A protein surface that mixes charged groups with exposed rings poses an awkward chemical problem: a binder has to cover the nonpolar patches without stranding the neighbouring charges away from water or a partner. The site on the VOC domain of MelA from Shewanella colwelliana was such a surface, with aspartates and glutamates scattered among prolines and aromatic side chains.

Target sequence: GIEFTEFATPDLDFMHKVFIDFGFSKLKKHKQKDIVYYKQNDINFLLNNEKQGFSAQFAKTHGPAISSMGWRVEDANFAFEGAVARGAKPAADEVKDLPYPAIYGIGDSLIYFIDTFGDDNNIYTSDFEA

Starting nanobody (VHH): QLQLVESGGGLVQPGGSLRLSCEASGFTVGYYEMGWYRQAPGKQRELVAYIKYGGRLEYADSVKGRFTISRDNAKNTVYLQMNSLRPEDTAIYYCAKPLGKRGGEPLFYWGKGTPVTVSS

The two are predicted to dock like this:
């Protein structure tokens, strides 16, 4: 299933209001990047307002838009290697704001493979702070 | 076809330095986590240094401050610079590429290894 949806935006305040109006709660911010974590029930949204890099360029090209998704997999390395073997384009470390294996998806968005999810061992406890 | 070829091992006196190289083929090192492990006779293979996704580096406590892992993506090669070598660093050093998990345990593709002996 889907672990998270990441939105790139040039306008943090506008997108924040949209998320709040849809019932999301702002919970955490990323330790090092300009990324904010929102949650509603089992749905996780990331709002990325980095000024440079992939997310910034994605937002310039498309406006506020989904720049990546995290897919839940049992084994991230196995899934990543399998996708690349089937012809997926891997994303280099310089492109990614999150430290997980990723490929390019539709519209040059990123698909991350996530095998750490659930109670206390998840990306929101490792990469984010209150 | 995957291949990892380690080189640069040898005999060195305590306090000396060596630089190990791991040349990879069949995949691009810059897209994967890569690591160096070592195995002394009668001991289990243990982590020495590791490049995680995002470029974060991890070291065993016993080598921290003395060893440096790096990579050169243009040469498709991973390096281990080993300084201030001690007799307890004597081992066969292996380059490793992650493959996935089996029964919760990490699986790696291993090179053949390059021996390092630190002896006075």

All structures and outcomes described here were computed, and none was measured in an experiment. Each mutant was made from the best design so far, called the template, and compared with it. Residues are numbered sequentially along each chain, without an antibody numbering scheme.

## Mutant 1: G54R

Gly54, in the binder's CDR2, made a backbone hydrogen bond to the target's Asp93. When G54R was introduced into the starting design, predicted binding declined sharply.

The arginine kept that bond, added others to the target backbone and lay against Lys96 through Pro99, but it also came close to the target's Lys33. Repulsion between like charges, or the loss of glycine's backbone freedom, may have outweighed the added contacts.

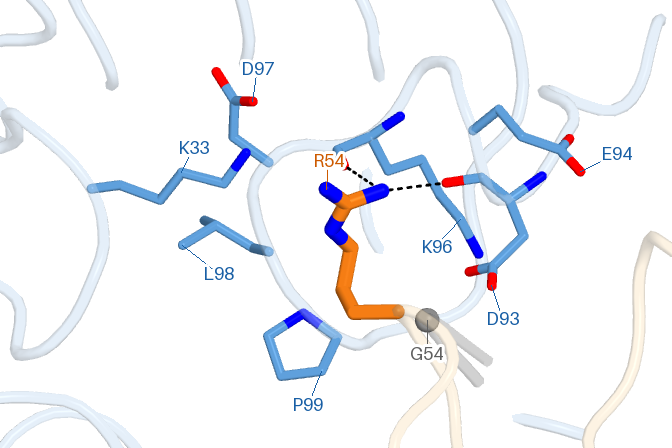
G54R near target Lys33, Asp93 and Lys96 through Pro99, with the old residue in gray, the new one in orange and the target's residues in blue. Only one of the repeated predictions is pictured each time, with dashes for its possible hydrogen bonds; the description keeps to bonds found in a majority of the models.

## Mutant 2: Y53L

Tyr53 of CDR2 hydrogen-bonded to the target's Asn77 and rested against its Pro99, Tyr100 and Pro101. As long as Y53L was included, the binder was expected to underperform the template.

Leucine preserved the packing and reached the target's Asp93, but its side chain could not bond to Asn77. That loss probably mattered more than the contacts gained elsewhere.

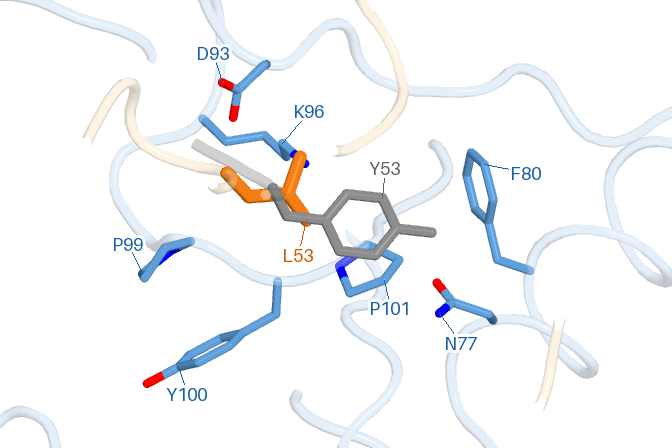
Y53L with target Asn77, Asp93, Pro99, Tyr100 and Pro101.

## Mutant 3: Y31I

In CDR1, Tyr31 covered the target's Pro90, Ala91 and Ala92. The Y31I variant was predicted to bind about as well as the template, and was not carried forward.

Isoleucine held on to Pro90 and traded the two alanines for the target's Phe80. One set of nonpolar contacts apparently stood in for another.

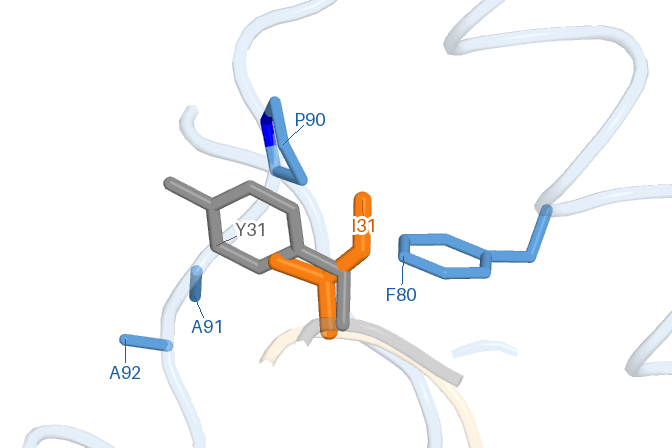
Y31I beside target Phe80, Pro90, Ala91 and Ala92.

## Mutant 4: L99H

Leu99 of CDR3 only grazed the target's Asn77, Phe78 and Glu81. When L99H was introduced, computed binding improved slightly, and this mutant became the template.

Histidine touched the same residues just as lightly, so the contacts did not explain the gain. Its polar ring may have been better suited to this partly polar edge.

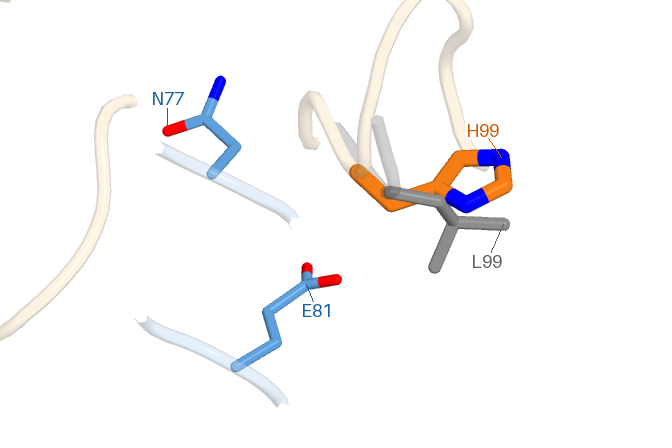
L99H near target Asn77 and Glu81.

## Mutant 5: H99V

H99V replaced the new histidine, at the fringe of the target's Asn77, Phe78 and Glu81. With this mutation included, the binder was predicted to fall short of the template.

Valine made equally faint contact, while the binder's Arg56 left the target's Pro99 and bonded to its Gln32. The cost may have been indirect, since nothing at the mutated position accounted for it.

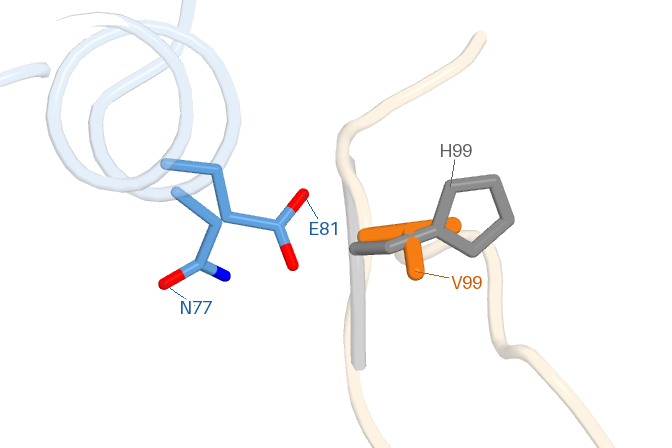
H99V near target Asn77 and Glu81.

## Mutant 6: R56V

Arg56 of CDR2 leaned on the target's Pro99. The R56V variant was expected to bind less avidly than the template.

Valine found no lasting contact with the target. Arginine's long side chain can supply packing surface as well as charge, and valine was probably too short to replace it.

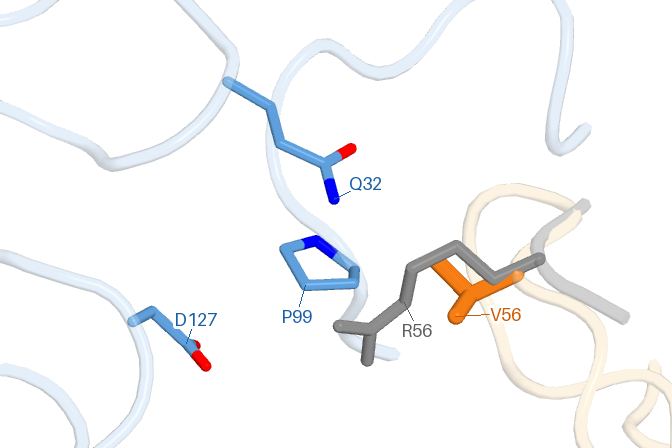
R56V with target Gln32, Pro99 and Asp127.

## Mutant 7: Y53F

Y53F removed just the hydroxyl from the binder's Tyr53, which bonded to the target's Asn77 and lay along Pro99 through Pro101. When it was introduced into the template, modelled binding declined.

Phenylalanine retained the ring contacts and touched the target's Asp93, but the bond to Asn77 was gone. So small a change pointed to the hydroxyl as a useful part of this side chain.

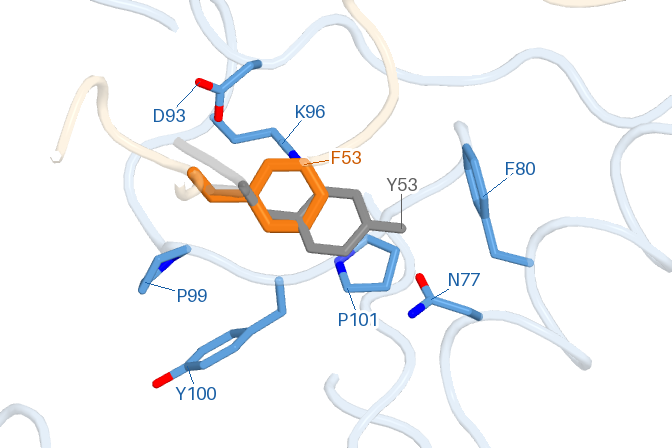
Y53F among target Asn77, Asp93 and Pro99 through Pro101.

## Mutant 8: R56T

R56T put a small polar residue in place of the arginine that rested on the target's Pro99. As long as it was present, the binder was predicted to trail the template by a wide margin.

The mutant could not be placed reliably on the target, leaving no contacts to interpret. Threonine is short and branched like valine, so lack of reach was a plausible shared problem.

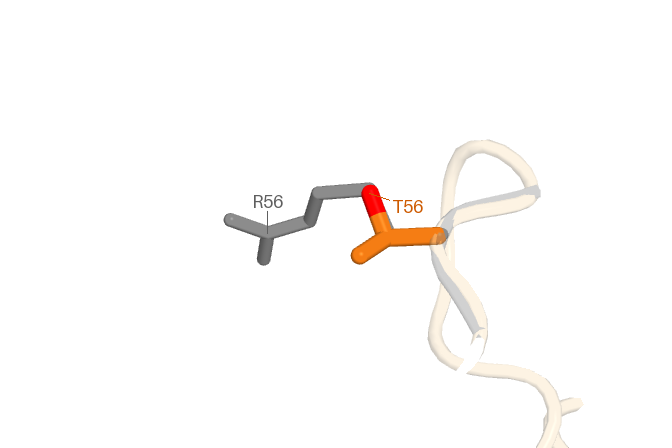
R56T, with the previous binder laid onto the new pose.

## Mutant 9: H99E

The binder's His99 still brushed the target's Asn77, Phe78 and Glu81. The H99E variant was predicted to bind far less avidly than the template.

Glutamate kept only a marginal contact with Glu81, and the binder's Arg56 lost its hold on the target's Pro99. Placing one acid near another was probably unfavorable, and a new salt bridge from framework Arg71 to the target's Glu94 did not compensate.

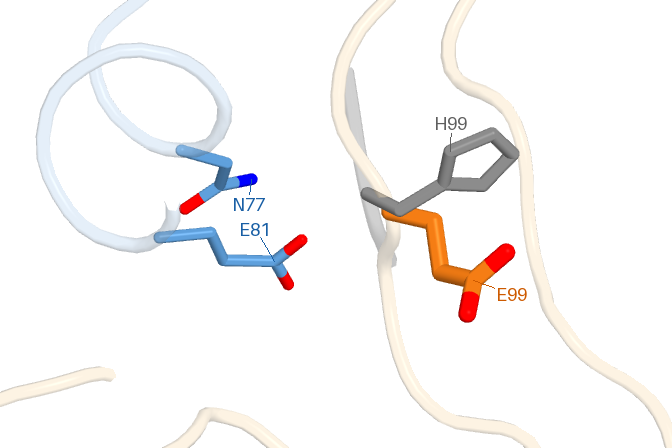
H99E near target Asn77 and Glu81.

## Mutant 10: G54Y

G54Y added an aromatic ring to the glycine whose backbone bonded to the target's Asp93. When it entered the template, computed binding fell steeply.

No dependable binding arrangement emerged. Since arginine had also fared poorly here, the loop seemed to need glycine's small size or flexibility, although only bulky replacements were tried.

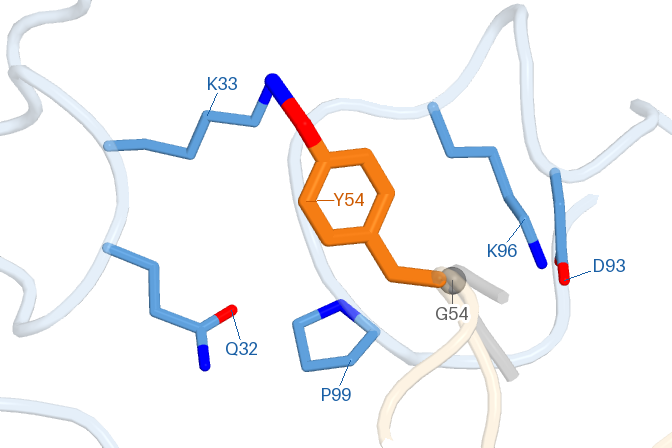
G54Y with target Gln32, Lys33, Asp93, Lys96 and Pro99.

## Mutant 11: K52Y

Lys52 of CDR2 made only glancing contact with the target's Asp93. With K52Y included, the binder was expected to underperform the template badly.

Its position on the target became uncertain, so contacts offered no explanation. The lysine may have helped through longer-range attraction to the acidic surface, or by supporting the loop's shape.

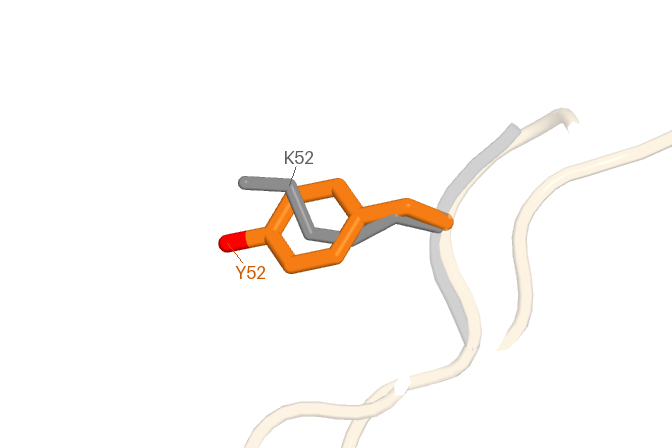
K52Y, with the previous binder superimposed on the new pose.

## Mutant 12: R56F

The only steady target partner of the binder's Arg56 was Pro99. The R56F variant was predicted to bind more avidly than the template, and it became the new template, retaining L99H.

Phenylalanine kept Pro99 and also lay against the target's His30, Gln32, Lys33, Asp97 and Leu98. A broad, flat ring can pack against the carbon portions of even polar residues. It probably filled a space that valine and threonine could not span, without bringing arginine's charge toward Lys33.

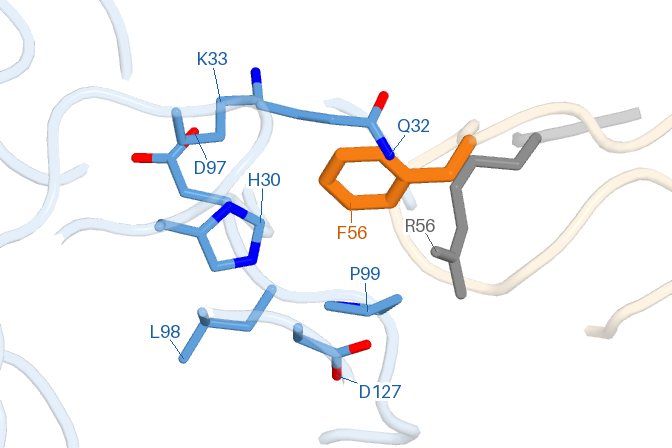
R56F among target His30, Gln32, Lys33, Asp97, Leu98 and Pro99.

## Mutant 13: Y53F

In the updated template, Tyr53 bonded to the target's Asn77 and pressed against both that residue and Pro99 through Pro101. When Y53F was introduced into this background, predicted binding declined sharply.

The ring again gave up Asn77 and touched Asp93. This time the binder's Phe56 also lost the target's His30, Lys33 and Asp97, suggesting that the hydroxyl helped to position the surrounding loop.

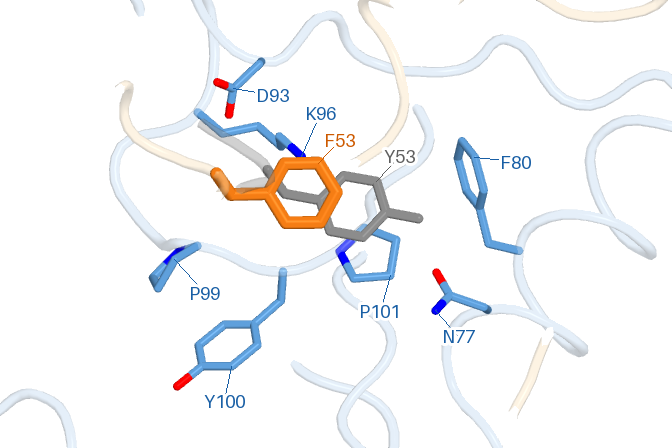
Y53F with target Asn77, Phe80, Asp93 and Pro99 through Pro101.

## Mutant 14: G55Q

Gly55 of CDR2 lay just within reach of the target's Asp93. As long as G55Q was included, the binder was predicted to lag far behind the template.

Glutamine made a backbone hydrogen bond to Asp93 and packed against it and Glu94. However, the binder's Phe56 lost the target's Asp97 and Leu98, and the binder's Lys101 stopped packing against the target's Asp75. The local gains seemed to come at the expense of a better fit elsewhere.

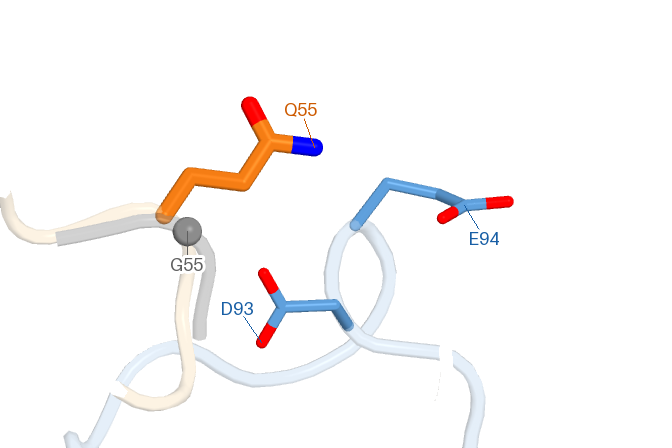
G55Q beside target Asp93 and Glu94.

## Mutant 15: Y32K

Tyr32 of CDR1 sat against Phe80 and Glu81 on a target helix. The Y32K variant was expected to bind much less avidly than the template.

Lysine might in principle have paired with Glu81, but no trustworthy model of the complex was obtained. A thin, charged chain was probably a poor substitute for a ring next to Phe80.

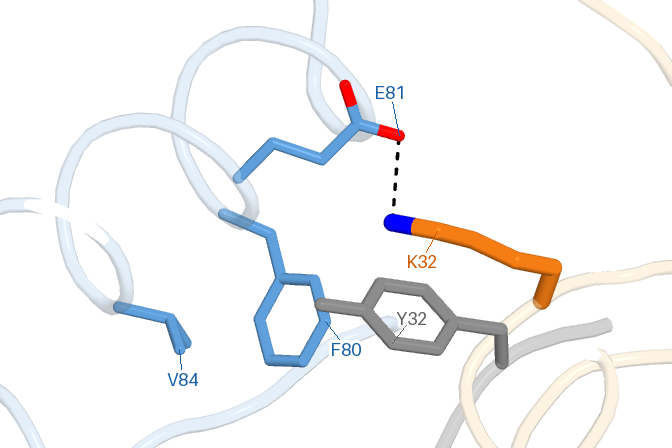
Y32K with target Phe80, Glu81 and Val84.

## Mutant 16: Y53V

Y53V replaced the tyrosine that spanned the target's Asn77 and its Pro99 to Pro101 stretch. When it was introduced, modelled binding dropped far below that of the template.

The mutant had no well-defined placement. Valine lacks the hydroxyl, as leucine and phenylalanine do, and may also have been too short to keep the packing they preserved.

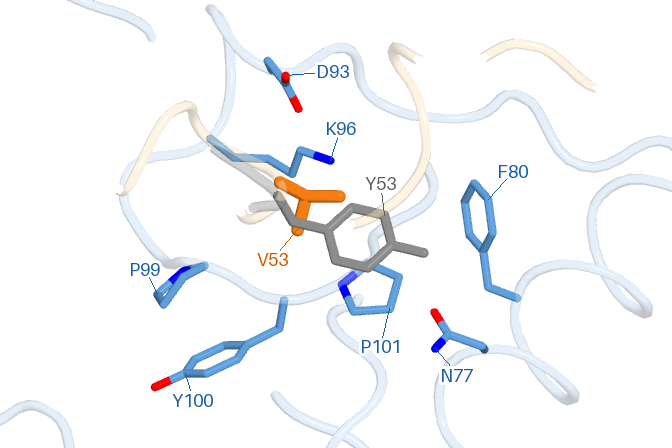
Y53V with target Asn77, Pro99, Tyr100 and Pro101.

## Mutant 17: G100R

Gly100 of CDR3 scarcely met the target's Asp75 and Asn77. With G100R included, the binder was predicted to outbind the template, and the mutation was carried forward with L99H and R56F.

Arginine lay against the target's Phe78, and the backbone of the binder's His99 gained a hydrogen bond to the target's Asn77. No new salt bridge appeared. Arginine often pairs well with aromatic rings, so the benefit plausibly came from packing and a better-seated loop.

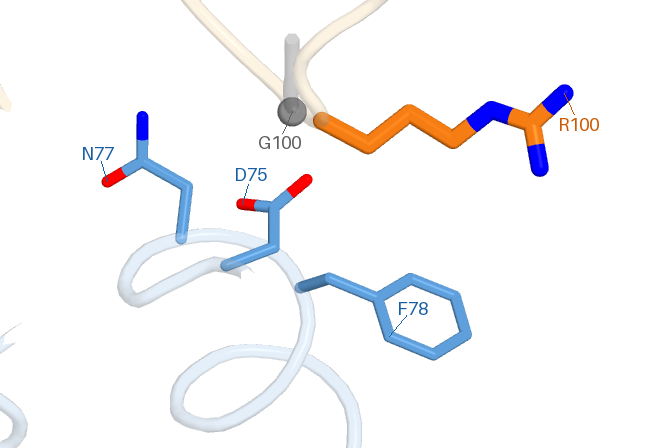
G100R near target Asp75, Asn77 and Phe78.

## Mutant 18: K101T

Lys101 of CDR3 packed against the target's Asp75, bonded to it through the backbone and formed a salt bridge with the target's Asp115. The K101T variant was predicted to bind far less avidly than the template, and was set aside.

Threonine made no stable target contact, and backbone hydrogen bonds from the binder's Gly55 and His99 also disappeared. The binder's Arg100 formed a salt bridge with Asp75, but this apparently could not replace the lysine's anchoring role.

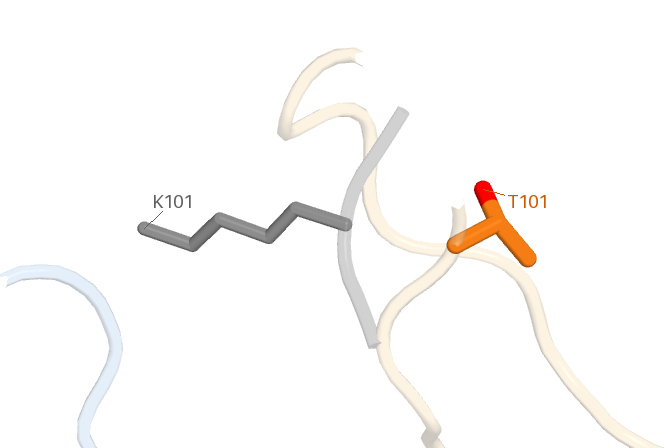
K101T, with the previous binder overlaid on the new pose.

## The resulting design

The best design combined R56F/L99H/G100R and was predicted to bind far better than the starting nanobody, with a confidently modelled interface.

Final sequence: QLQLVESGGGLVQPGGSLRLSCEASGFTVGYYEMGWYRQAPGKQRELVAYIKYGGFLEYADSVKGRFTISRDNAKNTVYLQMNSLRPEDTAIYYCAKPHRKRGGEPLFYWGKGTPVTVSS

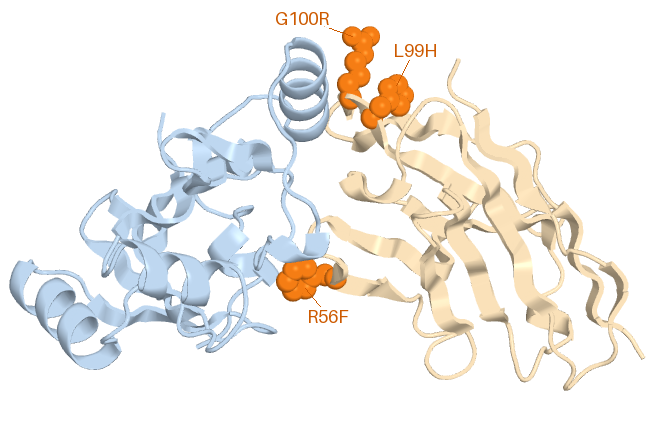
The whole final complex, with the target in pale blue, the binder in pale orange and the R56F/L99H/G100R side chains as orange spheres.

## What this target wants from a binder

The predictions favored a CDR2 with two aromatic residues separated by two glycines. Tyr53 supplied a ring for the target's Pro99 through Pro101 and a hydroxyl for its Asn77. Gly54 and Gly55 offered their backbones to the target's Asp93, while Phe56 spread between the target segments around Gln32 and Leu98. In CDR1, Tyr32 covered the target's Phe80 and Glu81, and position 31 accepted either tyrosine or isoleucine.

Around these rings, the favored design met the target's acids with basic residues: binder Arg71 with Asp93, Lys97 with Glu81, and Lys101 with Asp115, though only the last pair was probed by mutation. In CDR3, arginine was preferred to glycine at position 100, beside the target's Phe78, and histidine held a slight edge over leucine at position 99.

The predictions argued against removing the binder's Tyr53 hydroxyl, placing large side chains at 54 or 55, or using short branched ones at 56. They also disfavored glutamate or valine at 99, lysine at 32, and the replacements tried for Lys52 and Lys101. Added contacts tended to help only when the existing anchors stayed in place.